Substitutions in a minibinder against a Bifidobacterium XRE family regulator

The binder covers a surface made of a helical face, a short strand near the target's C terminus and the loop that follows it, with the target's N terminus at one edge. The target is an XRE family transcriptional regulator from Bifidobacterium adolescentis, possibly just one domain of it, and the binder has 93 residues. All structures and effects on binding here are a model's predictions, presumably reasonable, but not measurements.

Target: MTYGNINDMASARIRAVMAAQNIPVAKVAEVWHQSVDMASRRINGTVELKLSEIDAFASNTGYKPIDFLADRFEIKMPALADVA

Starting binder: SELRVSEEDFRYISRLRRRAARNPSLRDALLALLLMSKALPEGQEVLERLVEAARSGDAERFIRRELRRFRREHPELFRRIRRRVEARRAAAQ

Backbone model:
């Protein structure tokens, strides 16, 4: 996949992991200690991500922070994420 | 073992999961397939073939065919996985 910049790449990967693990925006907002609106703007790429936000998200989802910035990315498929 | 998909291939899996959410029979079948795949060494190859089937609109047929193969080739594991899927459905009621 081709991205316009590194932030777009990281936010797209965050969205993919949220979908794979069925994580709502409200849960990410809790992780980041932000309002839902603030978290949403970072998730959709309107506002740039801080490295601390990437680190916190990675820690809560079983990734390394560097995974969100690497040349290639693989999405881990938890079987139980199919619950909903 | 941990199953993985590329960013691009995940789009097809996501669409399949959304369709399965609206179809309990397909949802249970997909869950059973994923649980069997995580338990078996060929699981990553099965996931890759599921992606191909999803791309071509054949995912449900593929899932059911693979579950029949799993039942034939790994009957004890298949029965254990079936019980887990059934227990999960019952708990959701």
């Amino acid at each position: 996949m081709t991205y316009g910049n590194i932030n777009d790449m990281a936010s797209a990967r965050i969205r993919a992991v949220m979908a794979a693990q069925n994580i709502p925006v409200a849960k990410v907002a809790e992780v980041w200690h932000q309002s839902v609106d603030m978290a949403s703007r970072r998730i959709n790429g309107t506002v740039e991500l801080k490295l601390s936000e990437i680190d916190a998200f990675a820690s809560n989802t079983g990734y390394k922070p560097i995974d969100f910035l690497a040349d290639r990315f693989e999405i881990k498929m938890p079987a139980l994420a199919d619950v909903a | 073992s941990e199953l993985r998909v590329s960013e691009e291939d995940f789009r097809y899996i996501s669409r399949l999961r959304r369709r399965a959410a609206r179809n309990p029979s397909l949802r249970d079948a997909l869950l059973a397939l994923l649980l069997m795949s995580k338990a078996l060494p060929e699981g990553q190859e099965v996931l890759e073939r599921l992606v191909e089937a999803a791309r071509s609109g054949d995912a449900e047929r593929f899932i059911r065919r693979e579950l029949r193969r799993f039942r034939r080739e790994h009957p004890e594991l298949f029965r254990r996985i079936r019980r887990r899927v059934e227990a999960r459905r019952a708990a959701a009621q």

At the start, the binder's N-terminal segment pairs with target Ile75 and Met77, its first helix meets the helical face, and its second and fifth helices reach the loop. Each mutant is made from the running best and compared with it.

The first mutant changes arginine 4 to histidine and glutamate 7 to glutamine. Binder Arg4 lies against target Glu74 and the like-charged Lys76, while Glu7 contacts Met1 and Phe73, hydrogen-bonds to Tyr3 and forms a salt bridge with Arg13. The pair is predicted to destabilize the complex. Both new residues only graze the target. Binder Ser6 gains a hydrogen bond with target Glu74, but Phe10 loses target Ala16 and Arg17 its bond to the Ala19 backbone. Losing the salt bridge is a plausible cause, though neither substitution is isolated.

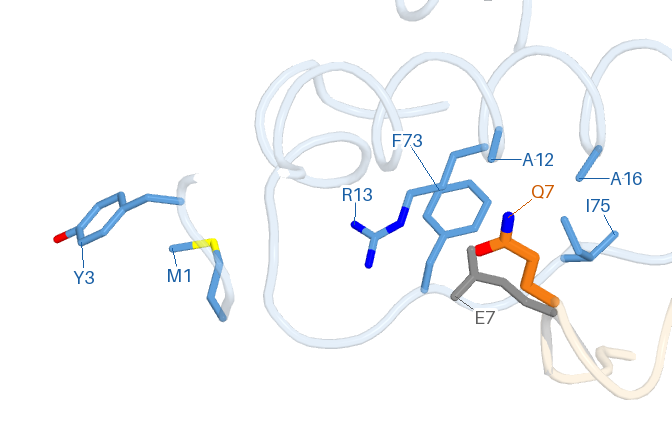
Glutamate 7 to glutamine near target Tyr3, Arg13 and Phe73, with the old side chain gray, the new one orange and target residues blue. These views use one predicted model apiece and draw its polar contacts as dashes; only those that persist from model to model count as bonds in the text.

Next come glutamate 2 to tryptophan and leucine 34 to valine. Glu2 rests against target Lys76, and Leu34, in the second helix, has no lasting contact. The result is computed to be unfavorable. Trp2 merely brushes target Met77 and Pro78, and Val34 reaches Leu80 and Ala81, while binder Val5 loses Met77. The new loop contacts may not repay looser packing at the strand.

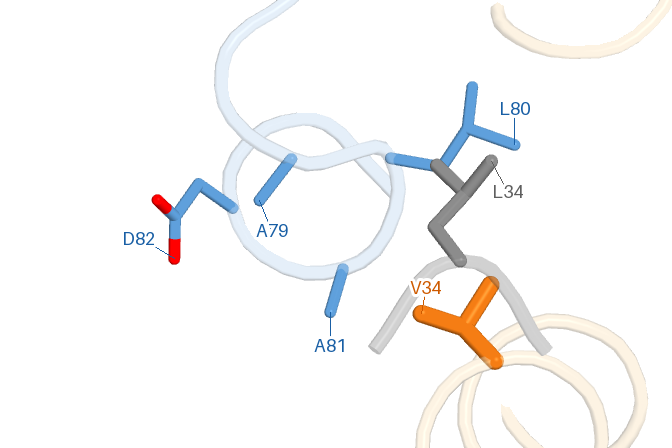
Leucine 34 to valine beside target residues Ala79 to Asp82.

Leucine 3 to arginine is combined with arginine 88 to lysine. Leu3 shares a backbone hydrogen bond with target Met77, and Arg88, in the fifth helix, contacts Val83. This mutant is predicted to destabilize the complex severely, and the binder can no longer be placed reliably. Since lysine preserves the charge at 88, the new charge beside the strand pairing is the likelier culprit.

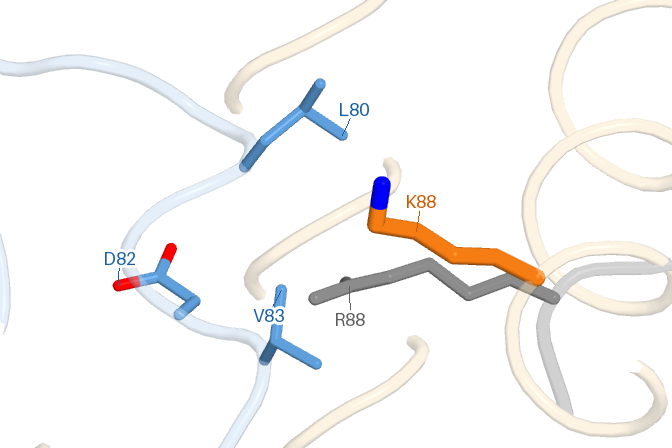
Arginine 88 to lysine, overlaid on the earlier pose, with target Leu80, Asp82 and Val83.

Arginine 88 to asparagine alters that Val83 contact on its own. Predicted stability is about unchanged, and the substitution is not kept. Asn88 makes no lasting contact, while binder Leu35 picks up target Leu80, suggesting that the arginine is dispensable.

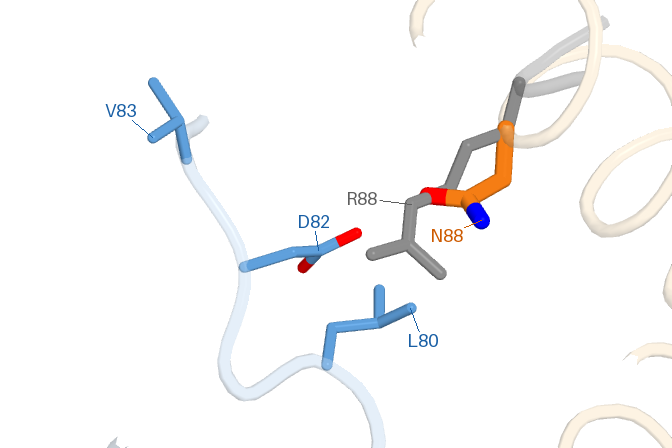
Arginine 88 to asparagine near target Leu80, Asp82 and Val83.

Another mutant takes glutamate 7 to aspartate and lysine 38 to arginine. Glu7 bonds to target Tyr3 and Arg13, and Lys38, in the second helix, lies against Ala79. Although both charges are preserved, the pair is computed to be strongly unfavorable. Asp7 retains both polar links, exchanges Met1 for Ile75 and adds a backbone bond with Phe73, and Arg38 still meets Ala79. These contacts do not explain so large a loss.

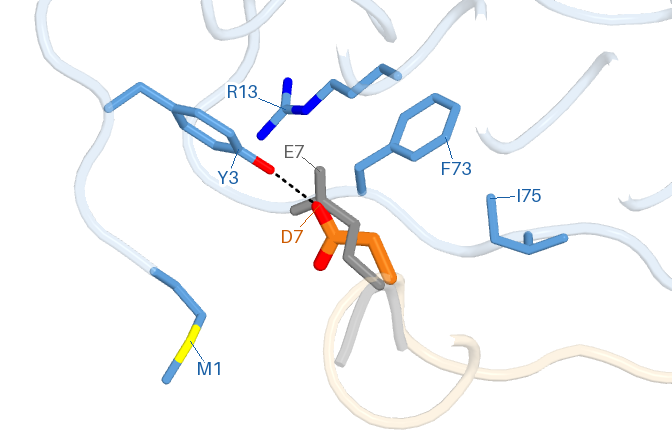
Glutamate 7 to aspartate among target Met1, Tyr3, Arg13, Phe73 and Ile75.

Valine 5 to isoleucine enlarges a strand residue that bonds to the backbone of target Ile75 and sits against Met77. It is predicted to destabilize the complex. Ile5 keeps both interactions and adds packing with Ile75, so the extra methyl group may crowd a space that valine already fills.

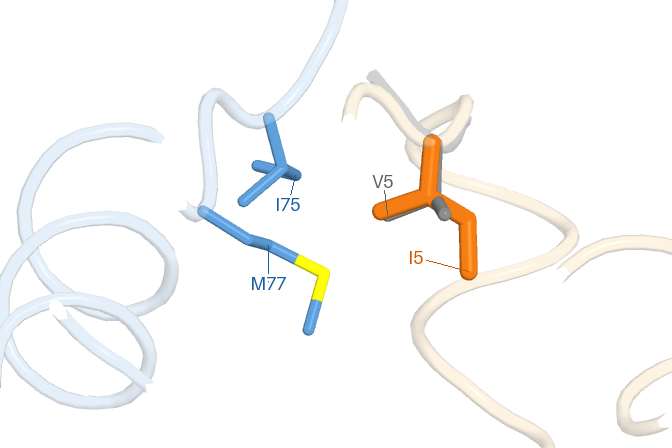
Valine 5 to isoleucine with target Ile75 and Met77.

Valine 5 to isoleucine returns at the same strand contact, now with leucine 31 to methionine, a second-helix position without persistent target contact. This too is computed to be unfavorable. Ile5 behaves as before, Met31 reaches target Ala84, and binder Arg84 meets Leu80. These peripheral gains apparently cannot offset the isoleucine.

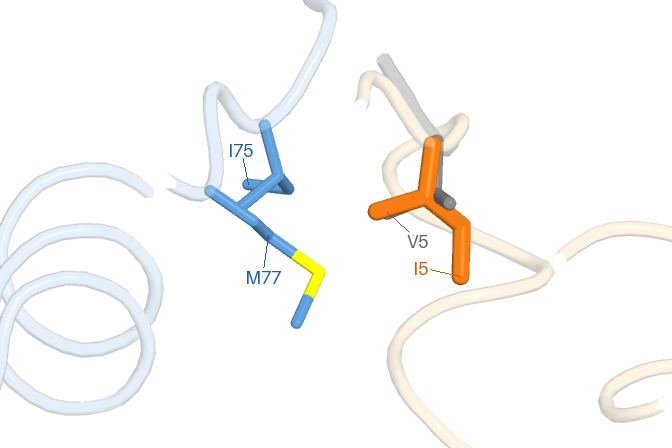
Valine 5 to isoleucine in the double mutant, with target Ile75 and Met77.

Glutamate 2 to glutamine removes the charge lying against target Lys76. The change is computed to be roughly neutral, and Glu2 stays. Gln2 keeps that contact and hydrogen-bonds to the Met77 backbone, so a neutral polar side chain seems to serve as well.

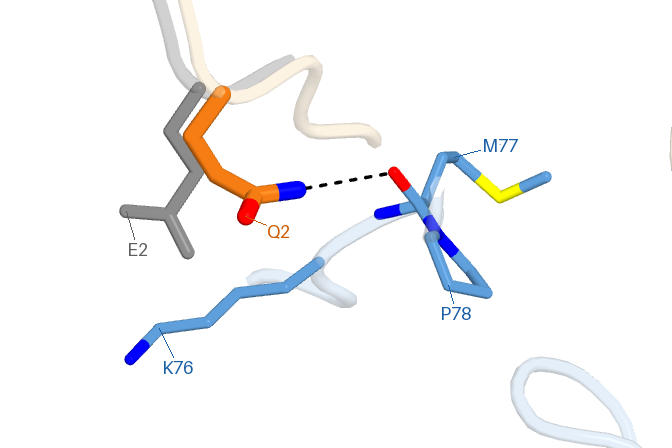
Glutamate 2 to glutamine beside target Lys76, Met77 and Pro78.

Leucine 47 to alanine is paired with arginine 88 to glutamine. Leu47, in the third helix, just reaches target Met77, and Arg88 contacts Val83. Together they are predicted to destabilize the complex. Ala47 falls short of the target, and Gln88 meets Leu80 instead. Given that asparagine is tolerated at 88, the missing leucine is the stronger suspect, perhaps because it supports the binder's own packing.

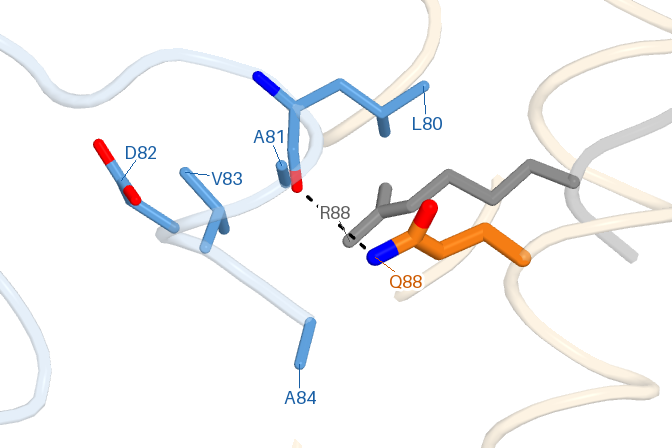
Arginine 88 to glutamine alongside target residues Leu80 to Ala84.

Lysine 38 to histidine replaces the side chain resting on target Ala79. It is predicted to stabilize the complex, and His38 enters the running best. The histidine hydrogen-bonds to the backbone of Met77 and Ala79 and lies against Pro78 and Ala79. A compact ring that can both donate and accept hydrogen bonds probably suits this exposed backbone better than a long, flexible cation.

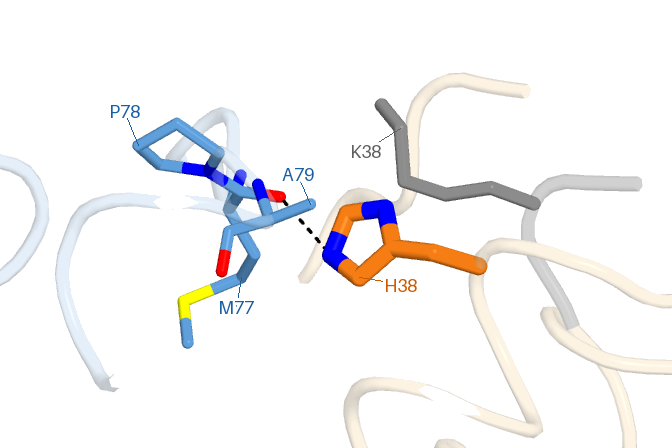
Lysine 38 to histidine with target Met77, Pro78 and Ala79.

In this background, Arg88 contacts target Val83 and bonds to the backbone of Asp82 and Val83. Changing arginine 88 to histidine leaves predicted stability much the same, and is not carried forward. His88 has no persistent contact, and binder Leu31 also loses Val83, so these interactions appear to be worth little.

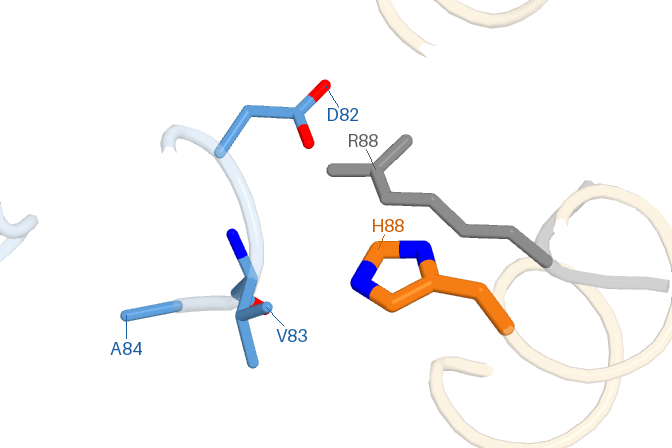
Arginine 88 to histidine near target Asp82, Val83 and Ala84.

Arginine 88 to glutamate reverses the charge next to the same Asp82 and Val83. The computed effect is again negligible, and arginine remains. Glu88 and binder Arg84 both settle against target Leu80. The end of the target's chain may be flexible enough to accommodate either charge.

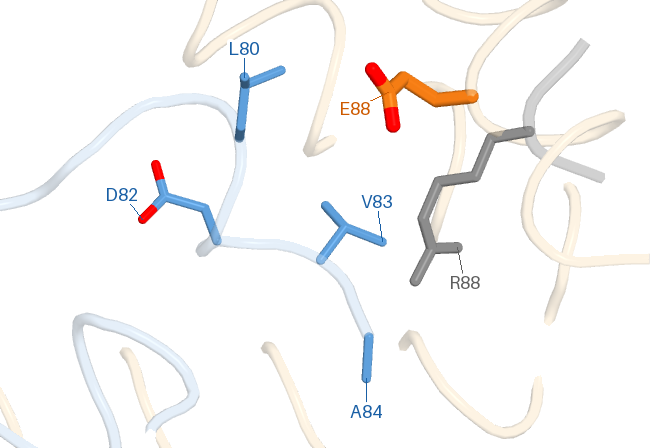
Arginine 88 to glutamate with target Leu80, Asp82, Val83 and Ala84.

The next substitutions are glutamate 8 to valine and leucine 34 to isoleucine, whose old side chains skim target Met1 and Asp82, respectively. The combination is computed to be unfavorable. Val8 is out of contact, Ile34 brushes Pro78, Ala79 and Val83, and binder His38 gains a bond to the Pro78 backbone. The contacts offer no clear reason, but both new residues are beta-branched, which helices tend to disfavor.

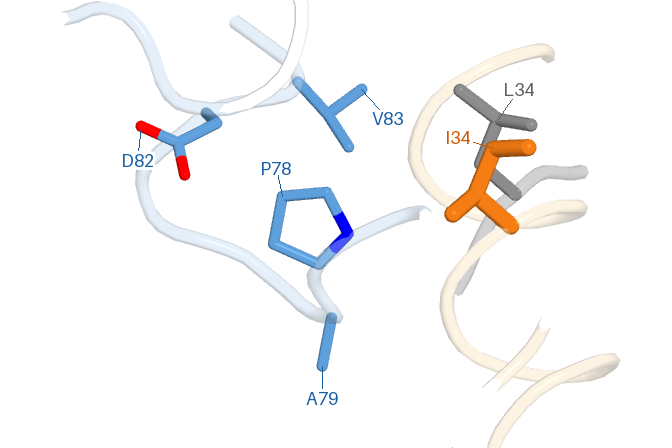
Leucine 34 to isoleucine near target Pro78, Ala79, Asp82 and Val83.

Serine 6 to proline comes with arginine 11 to proline. Ser6, on the binder's strand, lightly touches target Phe73 and Ile75, and Arg11, in the first helix, contacts Met1. The mutant is predicted to stabilize the complex, and both prolines join the running best. Pro6 grazes Phe73 and Glu74, and Pro11 has no lasting contact. Binder Glu7 gains a backbone bond with Phe73 and loses packing, though not its salt bridge, with Arg13, while binder Arg17 meets Ala20. The prolines may hold the strand-to-helix junction in a suitable shape, but their separate effects are unknown.

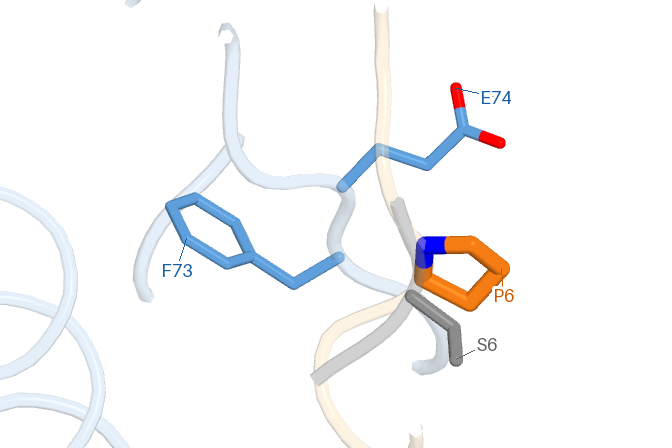
Serine 6 to proline beside target Phe73 and Glu74.

Leucine 3 to isoleucine is tried with phenylalanine 10 to methionine. Leu3 bonds to the target's Met77 backbone, and Phe10 nestles among Ala16, Ala19, Ala20, Ile75 and Met77. The prediction is a large destabilization. Ile3 keeps the backbone bond, but Met10 loses Ala16 and Ala19. A broad ring probably covers this alanine-rich patch better than a thin chain, although position 3 may share the blame.

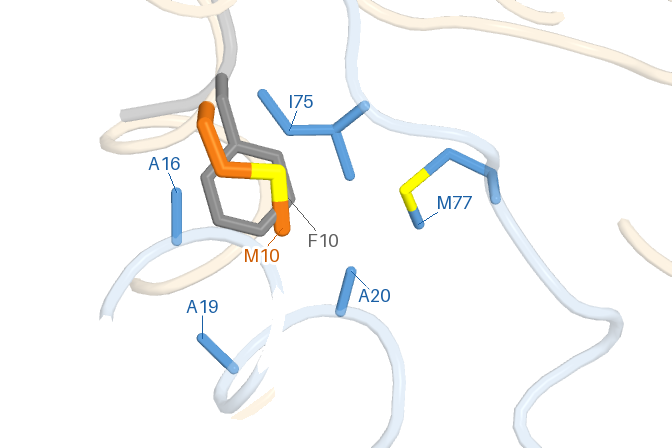
Phenylalanine 10 to methionine among target Ala16, Ala19, Ala20, Ile75 and Met77.

Serine 14 to leucine and leucine 30 to tyrosine alter first- and second-helix positions that have no stable target contact. The pair is computed to be favorable and is carried into the running best. Leu14 just reaches target Ala19 and Tyr30 lies against Val83, while binder Arg17 lets go of Ala20. Either larger side chain could help by extending nonpolar coverage.

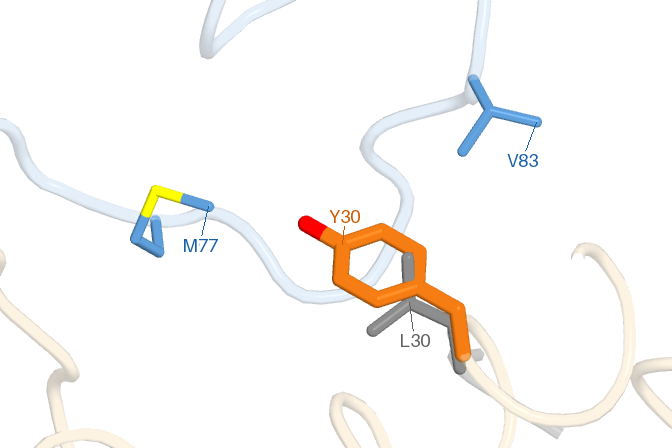
Leucine 30 to tyrosine with target Met77 and Val83.

Glutamate 7 to glycine removes the side chain that links to target Tyr3 and Arg13 and rests on Phe73. It is predicted to destabilize the complex greatly, leaving no trustworthy binding arrangement. Made alone, this substitution points to Glu7 as an anchor, although glycine may also loosen the helix.

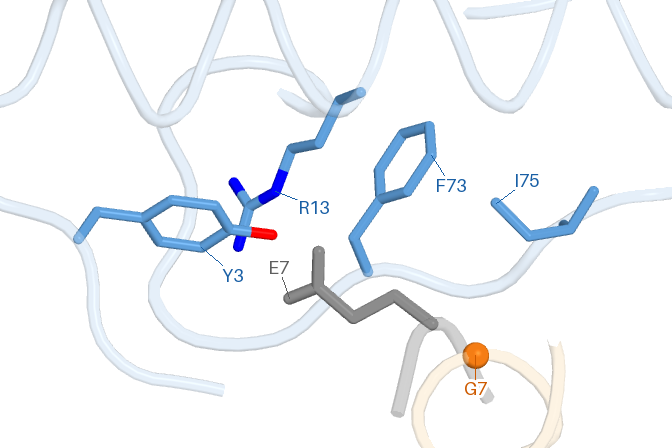
Glutamate 7 to glycine, overlaid on the earlier pose, with target Tyr3, Arg13, Phe73 and Ile75.

The best design overall carries Pro6, Pro11, Leu14, Tyr30 and His38. Its complex is predicted to be far more stable than the starting one, and its interface is modelled with confidence.

Final binder: SELRVPEEDFPYILRLRRRAARNPSLRDAYLALLLMSHALPEGQEVLERLVEAARSGDAERFIRRELRRFRREHPELFRRIRRRVEARRAAAQ

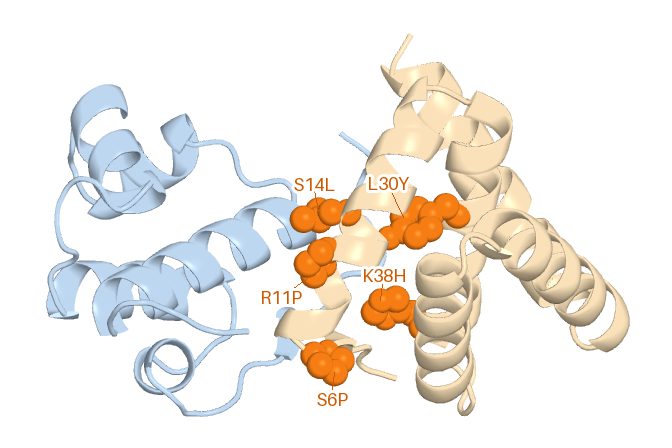
The final complex, with the target pale blue, the binder pale orange and side chains that differ from the start as orange spheres.

The predictions favor a binder that pairs through residues 3 and 5 with the backbone of target Met77 and Ile75, using valine rather than isoleucine at 5. They favor glutamate at 7 for target Tyr3 and Arg13, and histidine at 38 for the backbone from Met77 to Ala79. Evidence from paired substitutions also supports an aromatic ring at 10 over the alanine patch, prolines at 6 and 11 together, and Leu14 with Tyr30. Position 2 accepts glutamate or glutamine, and position 88 tolerates varied polar residues. Glycine at 7 is best avoided, and shortening or neutralizing that glutamate, replacing Leu3, trimming Leu47 or putting a beta-branched residue at 34 all call for caution, though each is seen only alongside another substitution.